Client: The target is a ribbon-helix-helix domain-containing protein.

Target sequence: MKDINKNALNINDGVEPIVSSLISRNITIFGRRTSIRLEPEMWEALNNIAEREGCTIHDLCSLVHIRKGDGTSLTAAIRVFLMLYFRAASSEMGHETAGHGSFTNMKVRARIPSEYDVFFKGKRRLKRHDQGRNIRASAA

Starting minibinder: MSEELKKFVKELERLLREPNFEEFLDFVLAFQNYLEEVREKYPPDSQEAIDAEALAQKVWNIMMAFINVGKKHGLSGEDFKEIMKEFGQ

The predicted pose of the binder on its target:
Amino acid sequence: MKDINKNALNINDGVEPIVSSLISRNITIFGRRTSIRLEPEMWEALNNIAEREGCTIHDLCSLVHIRKGDGTSLTAAIRVFLMLYFRAASSEMGHETAGHGSFTNMKVRARIPSEYDVFFKGKRRLKRHDQGRNIRASAA
Amino acid sequence: MSEELKKFVKELERLLREPNFEEFLDFVLAFQNYLEEVREKYPPDSQEAIDAEALAQKVWNIMMAFINVGKKHGLSGEDFKEIMKEFGQ
């Protein structure tokens, strides 16, 4: 038997839902591929957030990984992140008020140290070819 | 069911009656750790695993309901409370 009969065959699909309960995807975190299993609705929610923030689902999962701490399952932390995101925004105005729509601002709110920027694969900063500090420093 | 699982069931029942968003998130984190321990310690066909997975299904259904409402029109604190109360019916 192909090893699946022992422990995998069974627990989630004892229900036999027409919809698959978990979908596995490979996500890059810290330059390594990690397999993450989430419900279809959770993947869709991650995609929606990534589109709004101008980043990738890999970026979101990496941000969550950095913030979750060592004692928390990444999958659980992603689910919590999803709930926090949509709680913060109740409409298009709510998204704007919460500062949504910019992955740079999301990193600031999450207090992600700038040295982690090398691990994010999203769009480059629009700070004129990596001279973004220049822009803010001159405006201060 | 085990005494530890009974505590999670009682806590979820309390949250369904008296919804609190931060407490629900704390519950999800604690429950996920417990669920991972059960999956490691017990065979999937054991009563402990079966009971834990049944509770997990309910928790995930609540979270999916919350996310689905949020995708349609965003969420307020009132929406969270309403969802929790519907599941507590």

Consultant: All structures and binding effects here are computed, and would need experiments to confirm them.

Client: Does the binder mutation F66Y weaken or strengthen predicted binding?

Consultant: Neither; it's steady. This helix 3 ring keeps target M83 and, as tyrosine, also reaches R87 in a shifted pose. The starting design remains the running best.

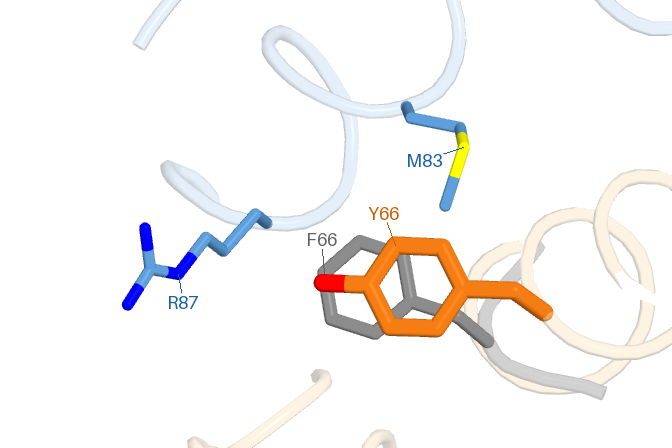
F66Y beside target M83 and R87, with the old side chain gray, the new one orange and target residues blue. The close-ups each come from a single predicted structure, whose polar contacts are dashed; only those that persist from model to model count as bonds in the text.

Client: Weaker or stronger: the binder with F21G and P44I?

Consultant: Far weaker, by prediction, with no reliable placement. Binder F21, in helix 2, rests against target M83, L84 and R87, while the binder's loop residue P44 has no consistent contact. Glycine probably sacrifices packing and helix stability, though neither mutation is isolated.

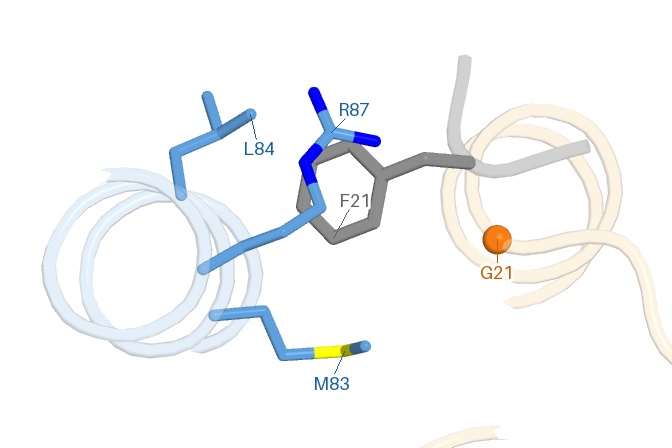
F21G beside target M83, L84 and R87.

Client: Would F21L with K71M tighten or loosen the grip?

Consultant: Neither, the predictions suggest. In a shifted pose, leucine keeps only target R87. Methionine, in helix 3, trades lysine's salt bridge to target E44 for packing against E44, A45 and N48, retaining F86.

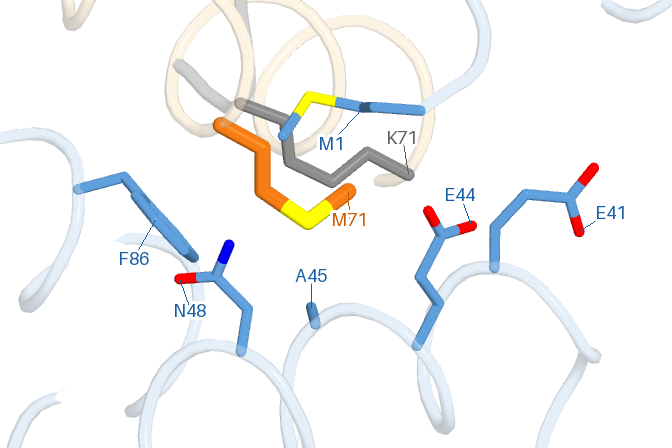
K71M beside target M1, E41, E44, A45, N48 and F86.

Client: Does L25F weaken or strengthen binding?

Consultant: It weakens predicted binding, and the pose becomes uncertain. Binder L25, in helix 2, nestles against target V80, M83 and L84, a hydrophobic patch where a rigid ring may not fit.

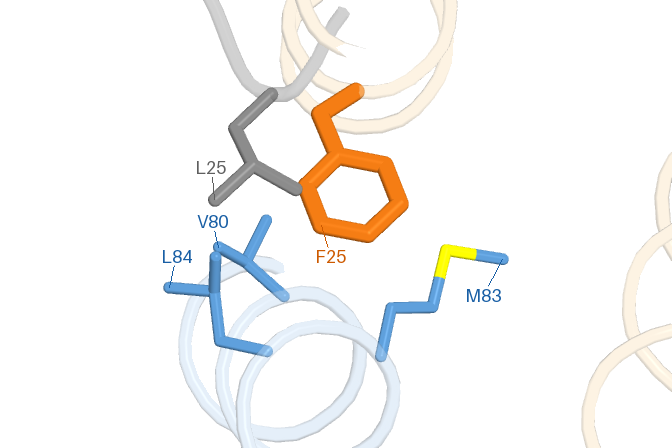
L25F beside target V80, M83 and L84.

Client: Weaker or stronger: the binder with L25K?

Consultant: Neither, as modelled. Lysine keeps only target V80, but the binder shifts: its L75 gains a backbone hydrogen bond with target F86, and its F87 meets target L9. Those contacts may compensate.

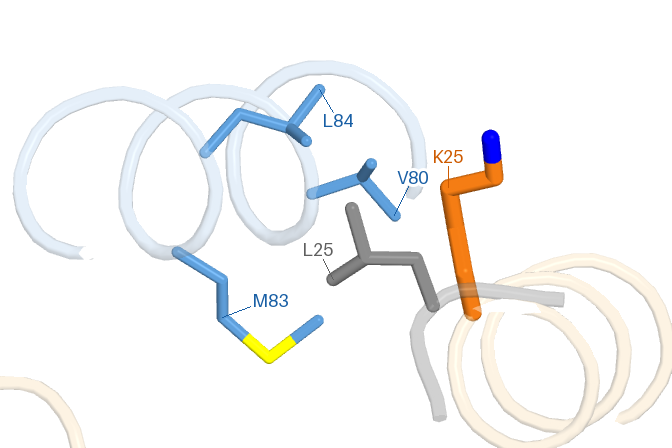
L25K beside target V80, M83 and L84.

Client: Would R39P tighten or loosen the modelled grip?

Consultant: Neither, likely. Proline can distort a helix, and the pose does move, but neither residue at this helix 2 position consistently touches the target.

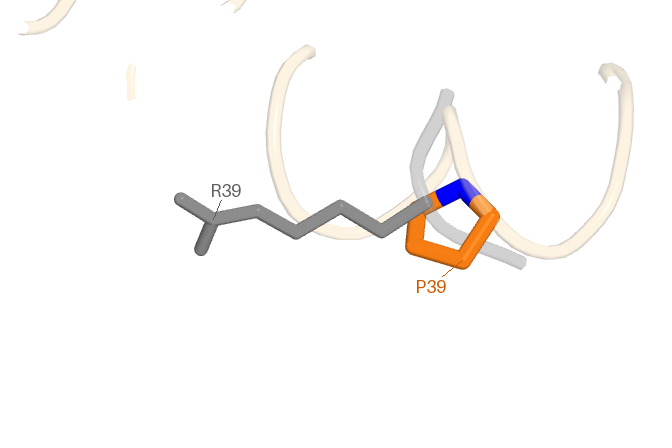
R39P, with the old binder laid onto the new pose and no target residue close enough to draw.

Client: Does H73N weaken or strengthen binding?

Consultant: Neither; the prediction holds steady. Both loop residues only graze target S90. Binder L75 gains packing and a hydrogen bond from its backbone to S90, without evident benefit.

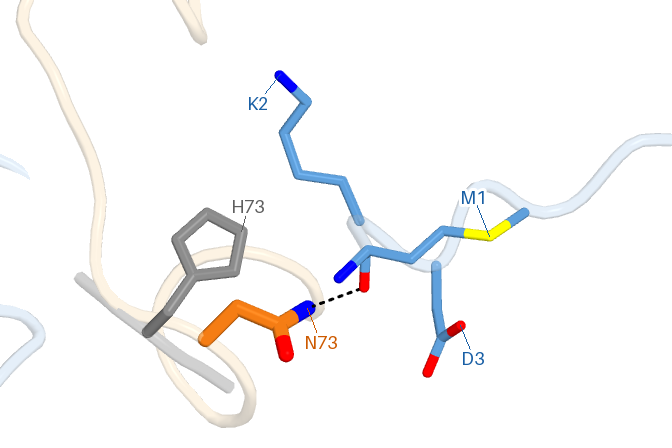
H73N with target M1, K2 and D3, the old binder laid onto the new pose.

Client: Weaker or stronger: the design with F21L and E36S?

Consultant: Far weaker in prediction, with no dependable pose. Binder E36, in helix 2, hydrogen-bonds to target S73, and serine may be too short to reach. F21L is tolerated alongside K71M, which casts suspicion on E36S, but losing the ring could contribute too.

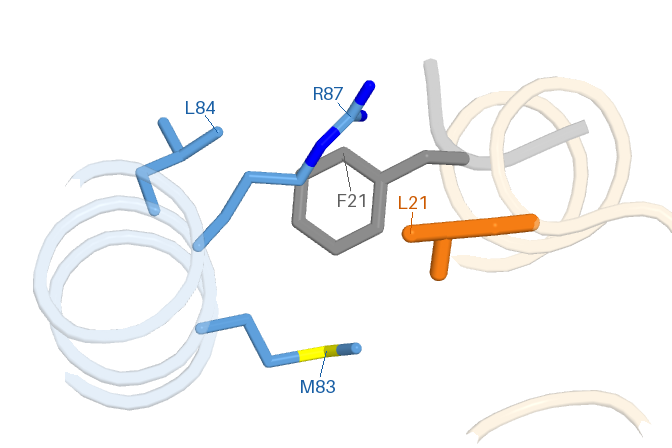
F21L beside target M83, L84 and R87.

Client: Would L75F tighten or loosen the grip?

Consultant: No change is expected. Either loop residue lies against target F86 and R87. The pose shifts, and binder G74 gains a backbone hydrogen bond with target A89, so there seems to be room for a ring but no reward.

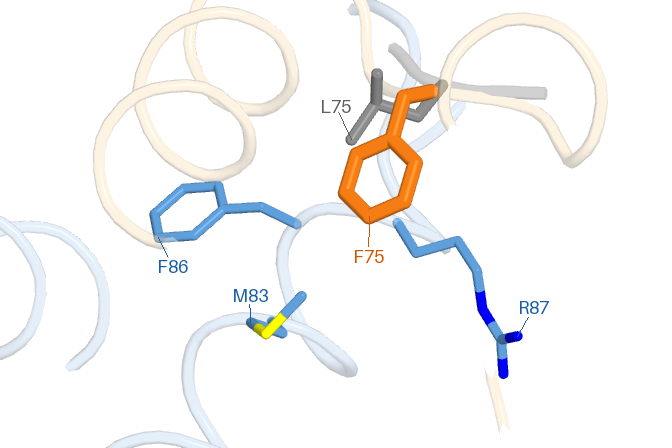
L75F beside target M83, F86 and R87, the old binder laid onto the new pose.

Client: Does F21M weaken or strengthen predicted binding?

Consultant: Neither. Methionine keeps target R87 but loses M83 and L84. As the binder resettles, its M64 leaves target E41, its I67 reaches target M83, and its L75 forms a backbone hydrogen bond with target F86, perhaps balancing the losses.

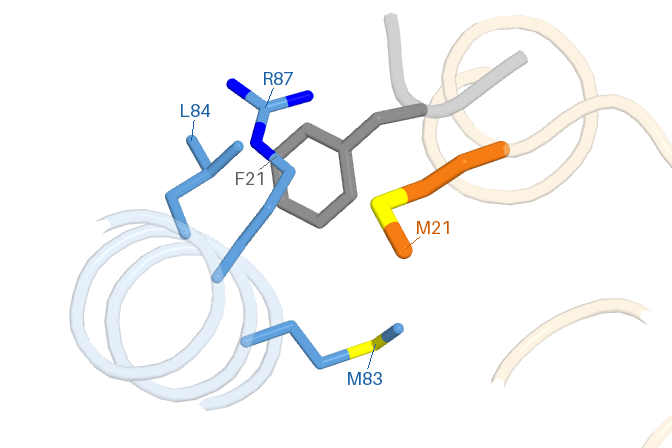
F21M beside target M83, L84 and R87.

Client: Weaker or stronger: the binder with L25W?

Consultant: Far weaker, as computed. Leucine's fit against target V80, M83 and L84 gives way to an uncertain placement. With flexible lysine tolerated, phenylalanine worse and tryptophan much worse, rigid bulk looks like the problem.

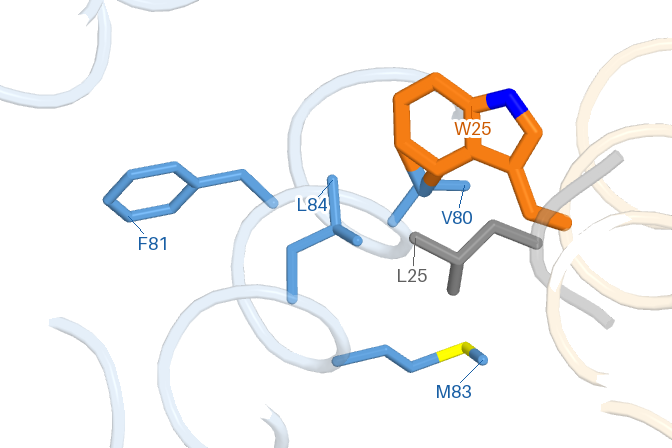
L25W beside target V80, F81, M83 and L84.

Client: Would E53R with M63L tighten or loosen the predicted grip?

Consultant: Neither, likely. Both sit in helix 3, where position 53 makes no lasting contact either way. Leucine preserves methionine's packing against target R79 and M83 and adds M42 in a shifted pose, a fairly conservative exchange.

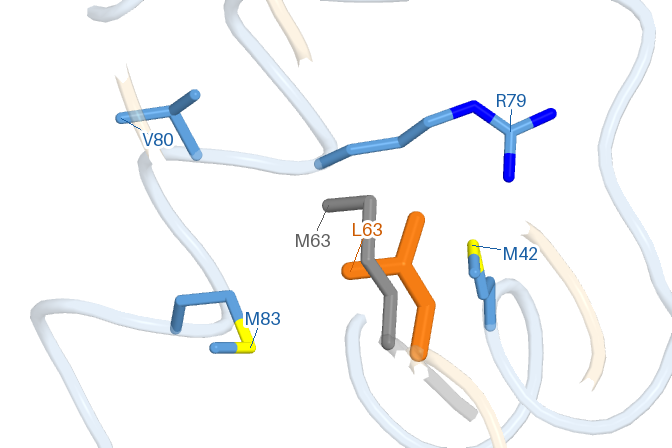
M63L beside target M42, R79, V80 and M83.

Client: Does S76D weaken or strengthen binding?

Consultant: Neither, by prediction. This loop position has no stable target contact before or after, so the new charge apparently finds no partner. The starting design is still the running best.

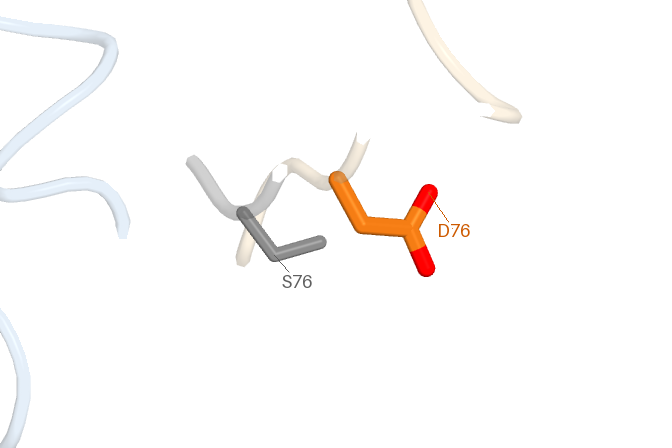
S76D, with no target residue close enough to draw.

Client: Weaker or stronger: the binder with L29I and N33Q?

Consultant: Stronger, as predicted, making this the running best. In helix 2, isoleucine keeps target V80 but loses A76. Where asparagine only brushes target G71 and S73, the longer glutamine hydrogen-bonds to G71's backbone. Elsewhere, binder L75's backbone bonds to target S90, while binder R39 nears the like-charged target R37. Glutamine's reach may help, but the mutations' effects can't be separated.

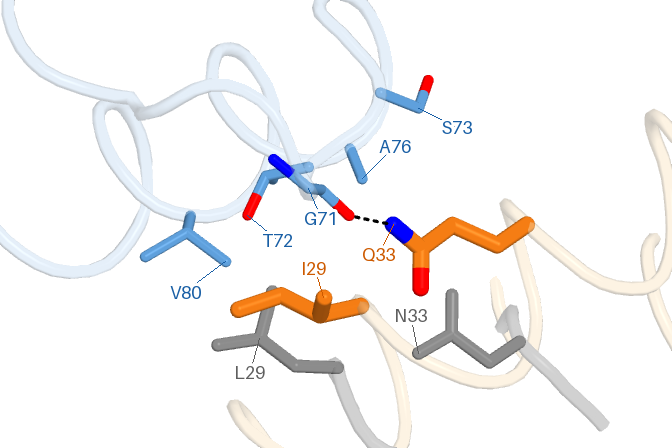
L29I and N33Q beside target G71, T72, S73, A76 and V80.

Client: Would adding M63E tighten or loosen the grip?

Consultant: Tighten it, by prediction, so it joins the running best. Glutamate keeps contact with target M42 and M83 and forms a salt bridge with R79, which methionine merely lies against. That charge pairing plausibly drives the gain, though the pose also shifts. Binder Q33 bonds to target S73's backbone, binder W60 moves from target R79 to I18, and binder E22 loses a salt bridge with target R87.

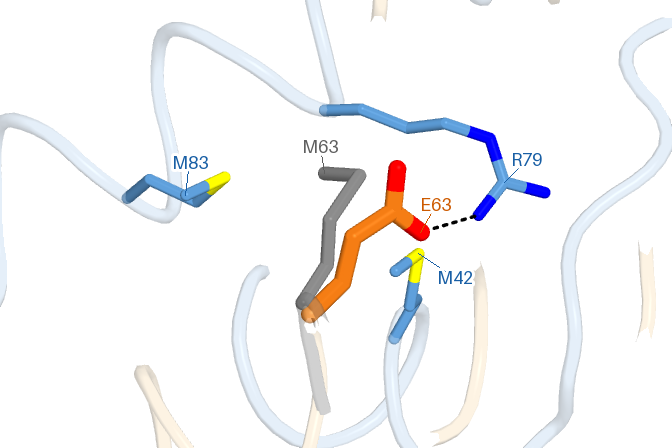
M63E beside target M42, R79 and M83.

Client: Does W60F weaken or strengthen binding?

Consultant: It strengthens predicted binding and is carried forward. In helix 3, tryptophan touches target I18, E39 and E41, hydrogen-bonding to E39. Phenylalanine gives up that bond and I18 but gains target M42, while binder E63 adds packing against target R79. The smaller ring probably fits more snugly.

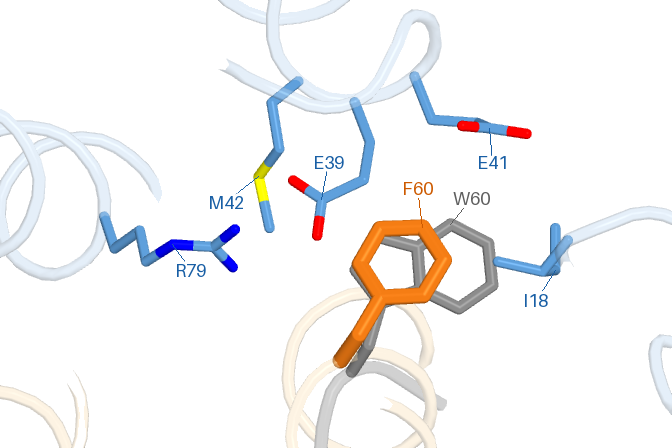
W60F beside target I18, E39, E41, M42 and R79.

Client: Weaker or stronger: the design with F60N and E63I?

Consultant: Weaker, as modelled, so neither is kept. In a shifted pose, asparagine hydrogen-bonds to target E39 but loses E41 and M42. Isoleucine retains target M42, R79 and M83 without the salt bridge. Either loss could be responsible.

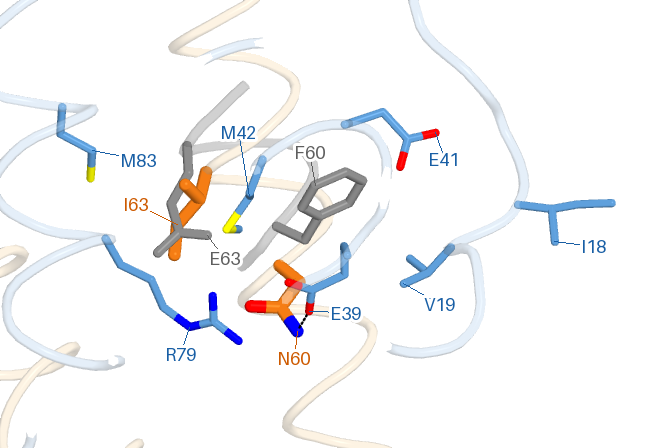
F60N and E63I beside target I18, V19, E39, E41, M42, R79 and M83.

Client: Would H73K tighten or loosen the predicted grip?

Consultant: Neither, likely, and the running best stands. This loop position bonds to target S90 through its backbone, which lysine does too. Binder E22 regains its salt bridge with target R87, to no clear advantage.

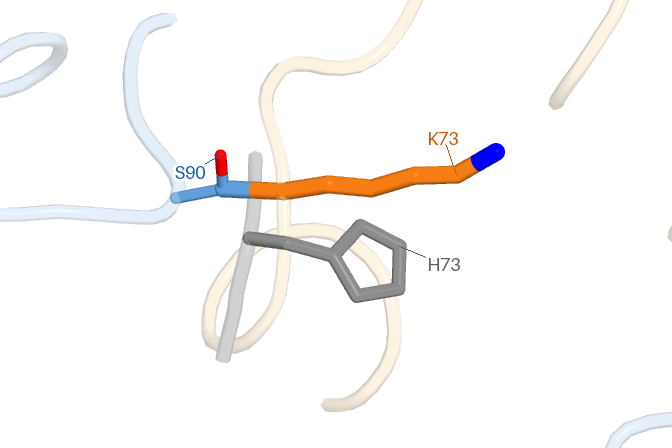
H73K beside target S90.

Client: Which design is best overall?

Consultant: The one carrying L29I, N33Q, W60F and M63E. It is predicted to bind far better than the start, with a confidently modelled interface.

Its sequence: MSEELKKFVKELERLLREPNFEEFLDFVIAFQQYLEEVREKYPPDSQEAIDAEALAQKVFNIEMAFINVGKKHGLSGEDFKEIMKEFGQ

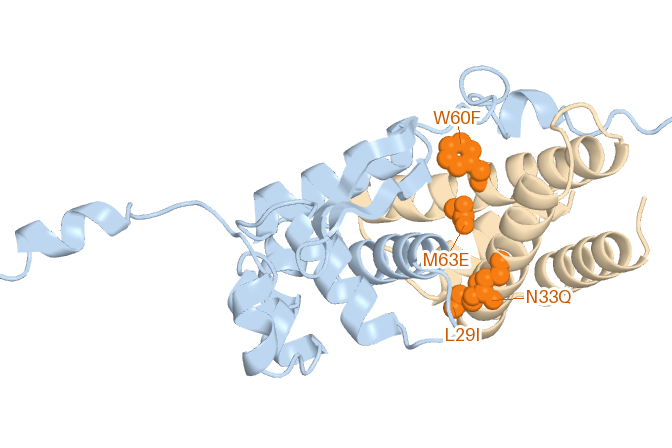
The whole final complex, with the target pale blue, the binder pale orange and side chains that differ from the start as orange spheres.

Client: What does this target want from a binder?

Consultant: The predictions favor a hydrophobic face across helices 2 and 3, with well-placed polar partners. Binder F21, F24, L25, V28, I29 and F66 cover the patch around target V80, M83 and L84, while binder F60, M64 and I67 gather around target M42.

On the binder, they favor phenylalanine over tryptophan at 60, and glutamate at 63 to pair with target R79. They also favor isoleucine at 29 together with glutamine at 33, and probably retaining glutamate at 36; those long polar side chains both hydrogen-bond to target S73.

Avoid aromatic bulk at binder position 25. Position 21 accepts methionine, but be wary of glycine there, serine at 36, or asparagine at 60 with isoleucine at 63, all of which fare poorly in paired mutations. The substitutions at loop positions 73, 75 and 76 bring no predicted gain, even when extra contacts appear.